The target was Cmr5, a protein associated with the CRISPR type III-B/RAMP module of Cyanophyceae, and the binder was a nanobody. All structures and effects on binding described here were computed, and none was measured in a laboratory.

Target sequence: MPWQAYALDEKARKLVKDALNGDKNIREPSKQAFKEAYKMRATVAYGLERFWGEAKRHEDSPALAKYWKATWDVLVETLEKAEVKLPKHNNVAAMADELWKLPREDQQIALAVLTQLCDCMVWWTQRYKNDAK

Starting nanobody: QVQLQESGGGLVQPGGSLRLSCAASGSIFSILMMGWYRQTPGNQRELVATINPGGFAMYADSLKGRFTISRENAENTVYLQMNSLKPEDTAIYYCKYLEQLEDGDAKEYWGQGTQVTVSS

In silico complex, binder last:
């Protein structure tokens, strides 16, 4: 099913646009947020646990932490429509354990969807960078 | 270090086809994206198409169905197949590679460009 191409493109566009516009309630270093999609795409290679944990690694930058979490939440939402359920935990060790226990097929599906989502986000990041000129 | 070389441009009649290629010399360690841009005089470069190392491609909406981006599996070479060419496709076409850096930034590599002219 090529379901991910259409849904993911629209969701990626919104994720990038929201990150570039910032949260009015959070002071934001806009230049780093603009490039964060590149880091997200690269981080997929290290697996689901590493990607999920990046929001926690951005404690000093709430806008970046929000961007990583929003991206993860889109992944969760998308996978629920495909009947793949990702675990929900706040504890890093517990989340890592639960992600490790996922059936291999579910892990592969989740990584494939996340890869496509991030590729779309890189596209929209490049698109918006080009238009801002 | 890394240099990009485009080829395959030229003069073609409306309705014709061209295939652009872009070869990288040197090593790019962590490729995020490879793509094609085009530029007409007096305008900014316009994103045409991208492809990632796994083969996922995206296109500008106005070009959907006429252009196809692809890559060689074992090489740092990316192609743009351009069909049903129109005079408004006349531009300098540039390839671009994005490399992931350790600090979360990306390094852009640009080719020198190859001219595509669509005219009778």
């Amino acid at each position: 099913m090529p379901w991910q191409a259409y849904a993911l493109d629209e969701k990626a566009r919104k994720l990038v646009k929201d990150a570039l516009n910032g949260d009015k309630n959070i002071r934001e270093p806009s230049k780093q947020a603009f490039k964060e999609a590149y880091k997200m795409r690269a981080t997929v290679a290290y697996g689901l646990e590493r990607f999920w944990g990046e929001a926690k690694r951005h404690e000093d930058s709430p806008a970046l932490a929000k961007y990583w979490k929003a991206t993860w939440d889109v992944l969760v939402e998308t996978l629920e429509k495909a009947e793949v359920k990702l675990p929900k935990h706040n504890n890093v060790a517990a989340m890592a354990d639960e992600l490790w226990k996922l059936p291999r097929e579910d892990q592969q599906i989740a990584l494939a969807v996340l890869t496509q989502l991030c590729d779309c986000m890189v596209w929209w990041t490049q698109r918006y960078k080009n238009d801002a000129k | 270090q890394v240099q990009l070389q485009e080829s395959g441009g030229g003069l073609v009649q409306p309705g014709g086809s061209l295939r652009l290629s872009c070869a990288a010399s040197g090593s790019i360690f962590s490729i995020l994206m490879m793509g094609w841009y085009r530029q007409t005089p007096g305008n900014q470069r316009e994103l045409v198409a991208t492809i990632n190392p796994g083969g996922f491609a995206m296109y500008a909406d106005s070009l959907k169905g006429r252009f196809t981006i692809s890559r060689e599996n074992a090489e740092n070479t990316v192609y743009l197949q351009m069909n049903s060419l129109k005079p408004e496709d006349t531009a300098i076409y540039y390839c671009k590679y994005l490399e992931q850096l350790e600090d979360g930034d990306a390094k852009e590599y640009w080719g020198q460009g190859t001219q595509v002219t669509v005219s009778s």

Residues were numbered sequentially along each chain, without an antibody numbering scheme. The starting design lay against a mostly helical surface. In its CDR1, L32 rested on target Y38 and R41, and M33 on target V122 and Q126. Binder L47, T50 and M58 gathered around target W123, while N52 and F56 of CDR2 met target D119. Binder Y37 and K96 hydrogen-bonded to target Q126. CDR3 covered target Y38 and A42, and its D105 and E108 formed salt bridges with target K35 and K129, respectively. Framework residues Q44 and R45 reached the target's C-terminal end.

Each step applied one or more swaps to the parent sequence, meaning the best design up to that point.

## Step 1: position 52

Swapping N to I at position 52, in CDR2, lowered predicted affinity. The asparagine had hydrogen-bonded to target D119, which an isoleucine side chain cannot do. Leaving that carboxylate without its partner was a plausible cause, although the variant could not be placed reliably on the target. The swap was dropped.

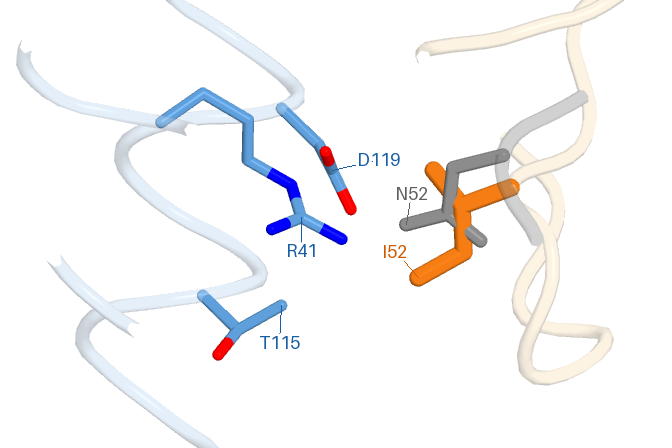
N to I at position 52, with the old side chain in gray, the new one in orange, and target R41, T115 and D119 in blue. Dashes in these pictures mark polar contacts in a single prediction; a bond that most other predictions lack is treated as absent in the text.

## Step 2: positions 59 and 98

Y to F at position 59 in CDR2 and L to T at position 98 in CDR3 together gave a predicted loss. Binder Y59 had only grazed target W123, whereas L98 had lain against target Y38 and Q126. The smaller, more polar threonine was the likelier cause, but the swaps were not separated and the new pose was uncertain. Neither was kept.

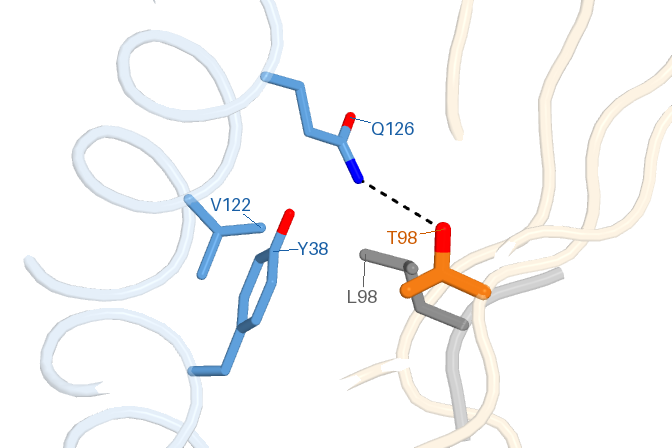
L to T at position 98, beside target Y38, V122 and Q126.

## Step 3: position 59

With Y to R at position 59, predicted affinity stayed about level. Arginine brushed target W123 as lightly as tyrosine had, suggesting that this position was too peripheral for a new charge to matter. The parent sequence was retained.

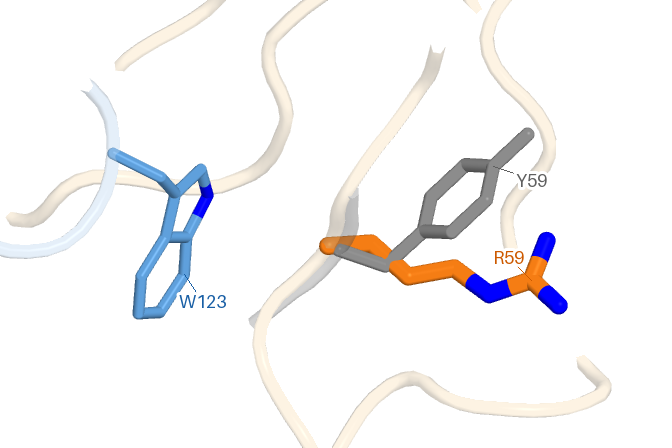
Y to R at position 59, near target W123.

## Step 4: position 33

The swap of M to R at position 33, in CDR1, made the modelled interaction weaker. Methionine had fitted against target V122 and Q126, and the variant had no dependable pose. A longer, charged side chain may have been hard to accommodate against the nonpolar valine. Methionine stayed.

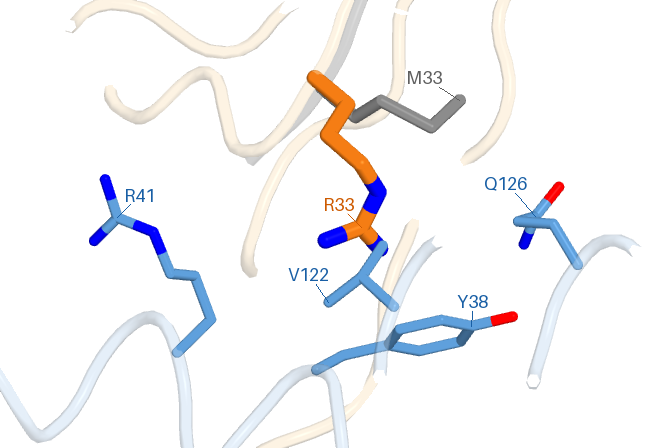
M to R at position 33, overlaid on the parent's pose, with target Y38, R41, V122 and Q126.

## Step 5: position 98

After L to K at position 98, predicted affinity fell. Leucine had offered a nonpolar surface to target Y38 and Q126, and the lysine variant's placement was too uncertain to read contacts from. Together with step 2, this suggested that the site preferred a hydrophobic side chain to a polar or charged one. The swap was discarded.

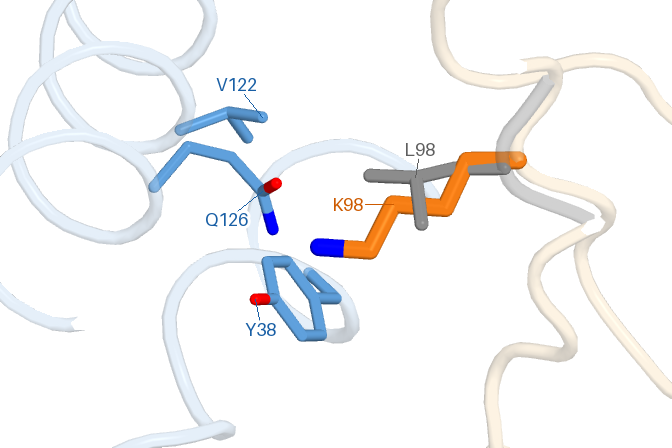
L to K at position 98, superimposed on the parent's pose, with target Y38, V122 and Q126.

## Step 6: position 56

Changing F to D at position 56, in CDR2, left predicted affinity much the same. A ring lying against target D119 gave way to a negative charge close to that acidic residue. Binder M58 picked up contact with target D119, and binder Q100 lost target A42. The contacts did not clearly explain why the like charges were tolerated. The parent sequence kept F56.

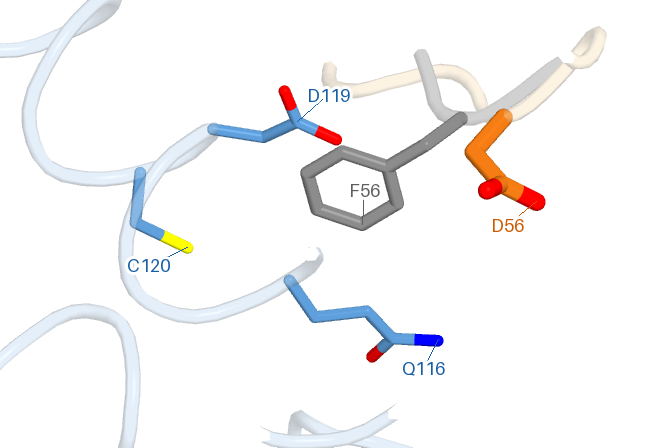
F to D at position 56, alongside target Q116, D119 and C120.

## Step 7: positions 32 and 50

L to H at position 32 in CDR1, paired with T to D at position 50 in CDR2, produced a predicted gain. Histidine gave up leucine's contacts with target Y38 and R41, while aspartate stayed against target W123 as threonine had. Binder I31 now met target R41, binder Q100 left target A42 for Y38 and V122, and binder D105 lost its salt bridge to target K35.

The benefit may have come from this repacking, but neither swap could be credited alone. Both entered the parent sequence.

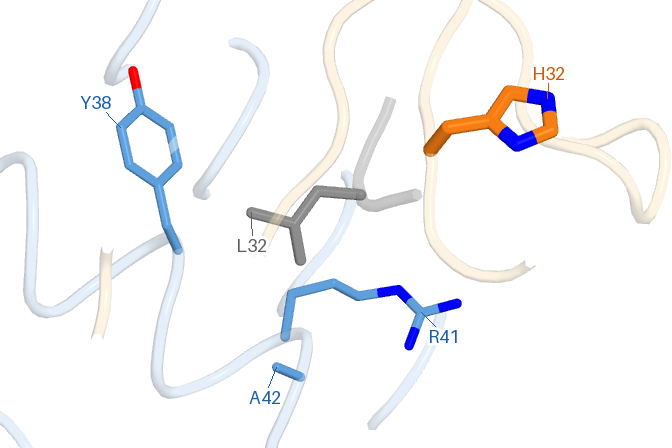
L to H at position 32, with target Y38, R41 and A42.

## Step 8: position 100

On swapping Q to I at position 100, in CDR3, predicted affinity rose sharply. Isoleucine touched the same target residues as glutamine: Y38, R41 and V122. An aromatic ring, an arginine's aliphatic stem and a valine can form a largely nonpolar patch, which probably suited a branched hydrocarbon better than an amide.

Binder L98 also regained target Y38, and the salt bridge from binder D105 to target K35 returned, while that from binder E108 to target K129 disappeared. The swap was carried forward.

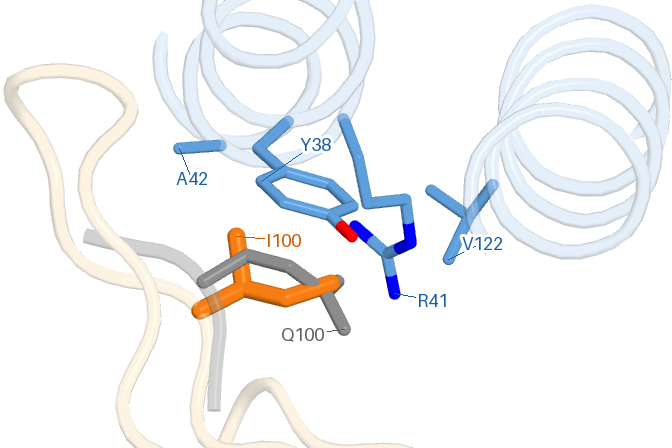
Q to I at position 100, among target Y38, R41, A42 and V122.

## Step 9: position 59

Y to V at position 59 brought no appreciable change in predicted affinity. Valine, like tyrosine, hardly reached target W123. A hydrogen bond from binder Y37 to target Q126 reappeared without evident benefit, and the parent sequence stood.

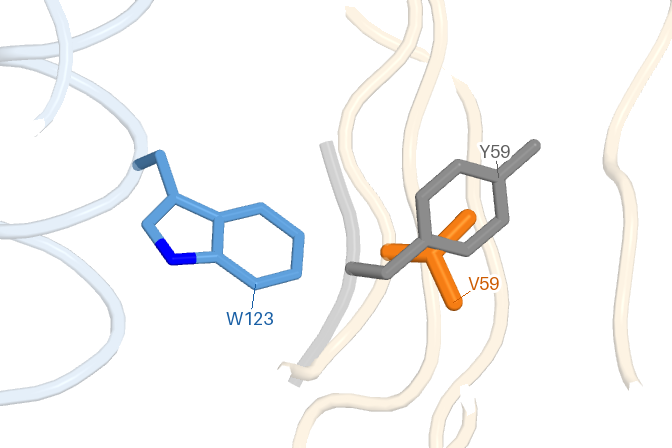
Y to V at position 59, next to target W123.

## Step 10: positions 52, 59 and 100

This step combined N to E at position 52, Y to Q at position 59 and I to Q at position 100, and the modelled interaction became much weaker. No trustworthy pose emerged. Undoing the favorable swap of step 8 probably contributed, and glutamate replaced a hydrogen-bond donor to target D119 with a like charge. Binder position 59, at the fringe of target W123, seemed less likely to matter. All three swaps were dropped.

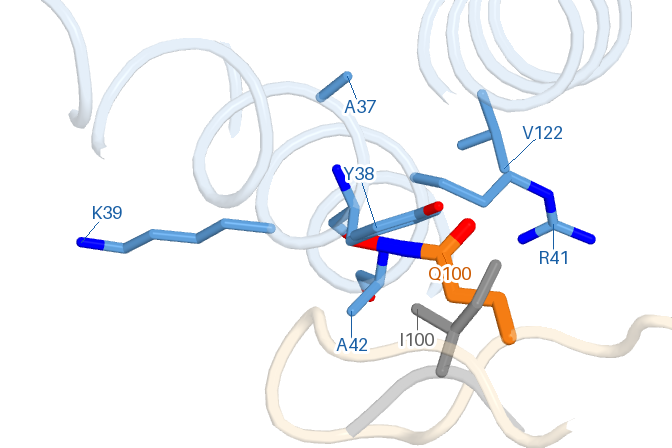
I to Q at position 100, with target A37, Y38, K39, R41, A42 and V122.

## Step 11: position 54

Swapping G to E at position 54, in CDR2, left the modelled interaction about as strong as before. Neither glycine nor glutamate made a lasting contact with the target, so the added charge apparently had nothing to act on. The swap was not adopted.

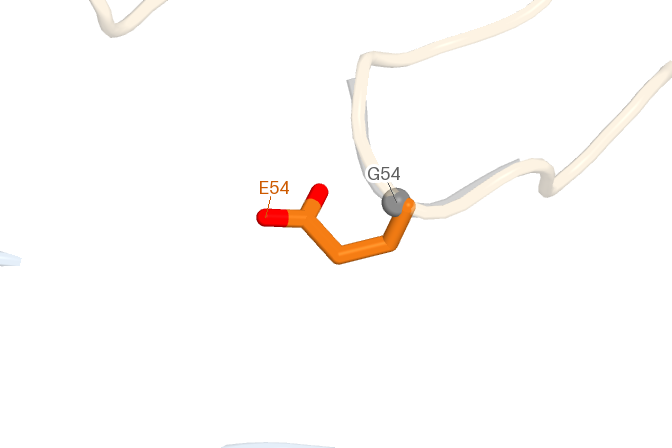
G to E at position 54, with no target residue near enough to be drawn.

## Step 12: positions 31, 100 and 105

With I to V at position 31 in CDR1, plus I to L at position 100 and D to Q at position 105 in CDR3, predicted affinity was lower. Binder V31 still met target R41, and L100 still met target Y38, R41 and V122. Neutral glutamine, however, lost the salt bridge to target K35, and binder L98 came away from target Y38.

A new salt bridge between binder E102 and target R50 evidently did not compensate. The missing charge or the altered side-chain shapes could have been responsible, and the set was discarded.

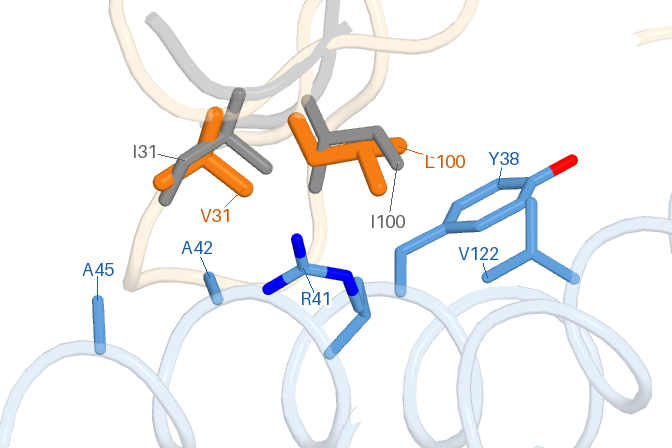
I to L at position 100 and I to V at position 31, with target Y38, R41, A42, A45 and V122.

## Step 13: positions 29, 52 and 59

F to S at position 29 in CDR1, N to S at position 52 and Y to V at position 59 together made the modelled interaction stronger. Binder position 29 had no stable target contact before or after, and position 59 still only skimmed target W123. Binder S52 preserved the hydrogen bond to target D119 with less bulk than asparagine, and binder Y37 recovered its bond to target Q126.

A compact hydroxyl donor may have suited the aspartate, although the gain could not be assigned to one swap. All three joined the parent sequence.

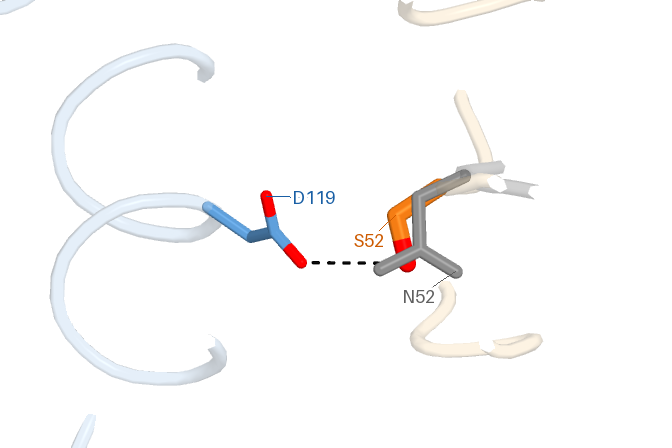
N to S at position 52, facing target D119.

## Step 14: position 31

Made alone, I to V at position 31 had little effect on predicted affinity. Isoleucine had touched target R41 and A42, and the shorter valine reached only R41. This tolerance hinted that the loss in step 12 had come from binder position 100 or 105, though the parent sequence had since changed. Isoleucine remained.

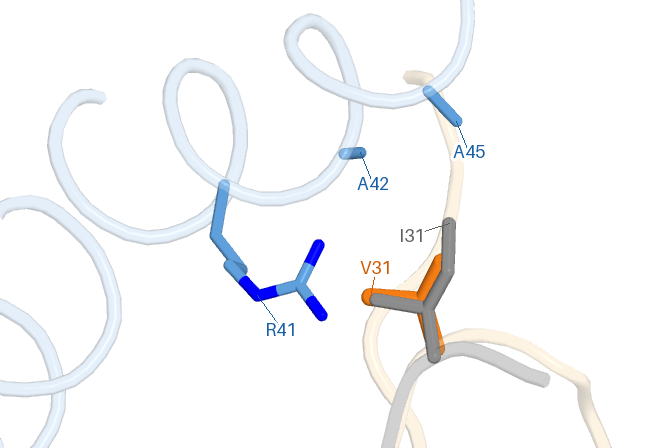
I to V at position 31, near target R41, A42 and A45.

## Step 15: position 104

G to Y at position 104, in CDR3, caused a large predicted loss. Glycine had made only glancing contact with target K35, Y38 and K39, whereas tyrosine pressed against target K35, K39 and A42. Binder E108 regained its salt bridge to target K129, but binder Y37 and D50 lost hydrogen bonds to target Q126, and binder L98 lost target Y38.

The bulky ring, or the loss of glycine's backbone freedom, probably shifted the binder at the expense of more valuable contacts. Glycine was kept.

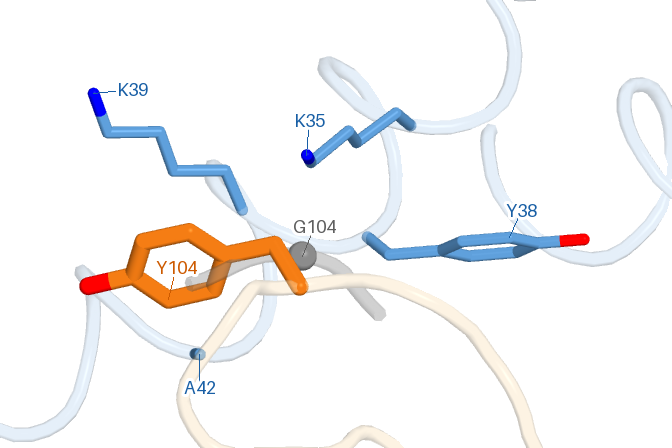
G to Y at position 104, with target K35, Y38, K39 and A42.

## Step 16: position 54

When G to E at position 54 was applied to the current parent sequence, predicted affinity rose. Glycine had made no persistent contact, but glutamate formed a salt bridge with target R41, apparently outweighing its closeness to the like charge of target D119. Binder I31 lost its contact with target R41.

The same swap had been neutral in step 11, so its value seemed to depend on the swaps of step 13, perhaps on the smaller serine nearby at binder position 52. It was carried forward.

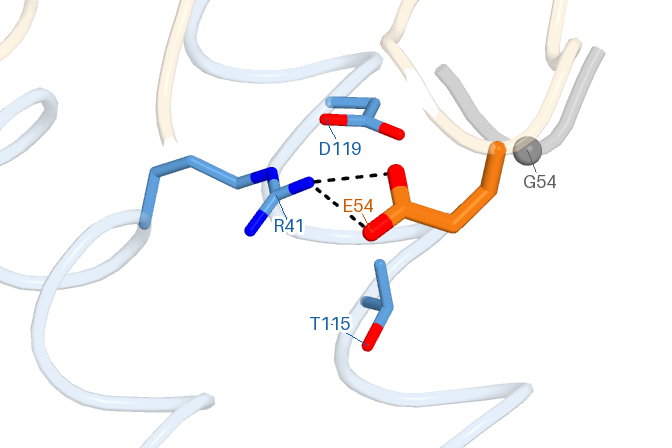
G to E at position 54, with target R41, T115 and D119.

## Step 17: positions 56, 102 and 105

After F to R at position 56, E to D at position 102 and D to E at position 105, predicted affinity fell steeply. In the parent sequence, F56 had covered target Q116, D119 and C120. In CDR3, E102 had hydrogen-bonded to target Y46, and D105 had paired with target K35.

The variant could not be positioned with confidence, so the cause stayed unresolved. Both acidic swaps preserved charge but changed reach, while arginine removed an aromatic surface. None was retained.

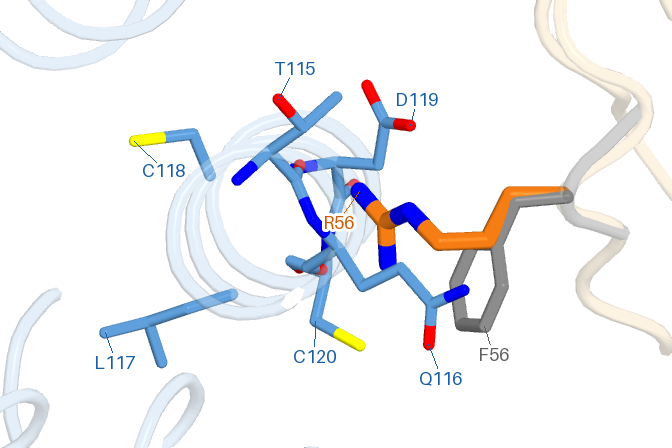
F to R at position 56, laid over the parent's pose, with target T115, Q116, L117, C118, D119 and C120.

## Step 18: position 59

The reverse swap, V to Y at position 59, left predicted affinity essentially unchanged. Both side chains scarcely met target W123. This suggested that the gain in step 13 had owed more to binder position 29 or 52, or both. The parent sequence kept valine.

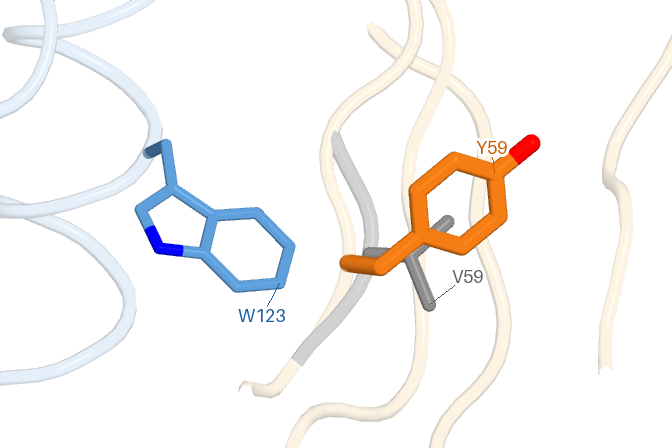
V to Y at position 59, beside target W123.

## The resulting design

The best design overall came from step 16, and its predicted affinity was far higher than that of the starting nanobody. It carried S29, H32, D50, S52, E54, V59 and I100 as its changed residues, and its interface was modelled with confidence.

Final nanobody: QVQLQESGGGLVQPGGSLRLSCAASGSISSIHMMGWYRQTPGNQRELVADISPEGFAMVADSLKGRFTISRENAENTVYLQMNSLKPEDTAIYYCKYLEILEDGDAKEYWGQGTQVTVSS

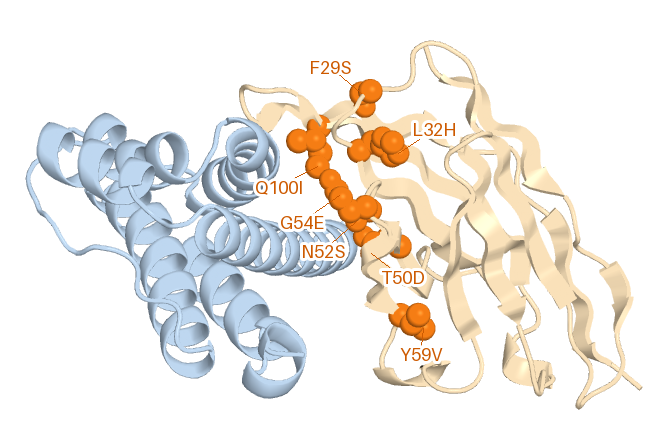
The whole final complex, with the target in pale blue, the binder in pale orange and the side chains that differ from the start as orange spheres.

## What the predictions favored

The predictions favored hydrophobic CDR3 side chains around target Y38. The clearest case was isoleucine at binder position 100, which also met target R41 and V122, supported by leucine at binder position 98. In CDR2 they favored a small hydrogen-bond donor at position 52 for target D119, and glutamate at position 54 when it could reach target R41. Binder H32 and D50 were favored as a pair, with D50 ending against target W123 and hydrogen-bonded to target Q126.

Retained residues completed the modelled interface, although their separate contributions were not established. Binder L47 and M58 lay against target W123, binder K96 bonded to target Q126, and the binder's acidic E102 and D105 engaged target Y46 and K35, respectively.

Binder position 59 tolerated varied side chains, and position 31 accepted valine. The predictions argued against a positive charge at binder position 33 or 98, a nonpolar replacement at 52, a return to glutamine at 100, and the combined changes tried at 56, 102 and 105. They also favored leaving glycine at binder position 104, where a bulky ring added local contacts but much weakened the modelled interaction.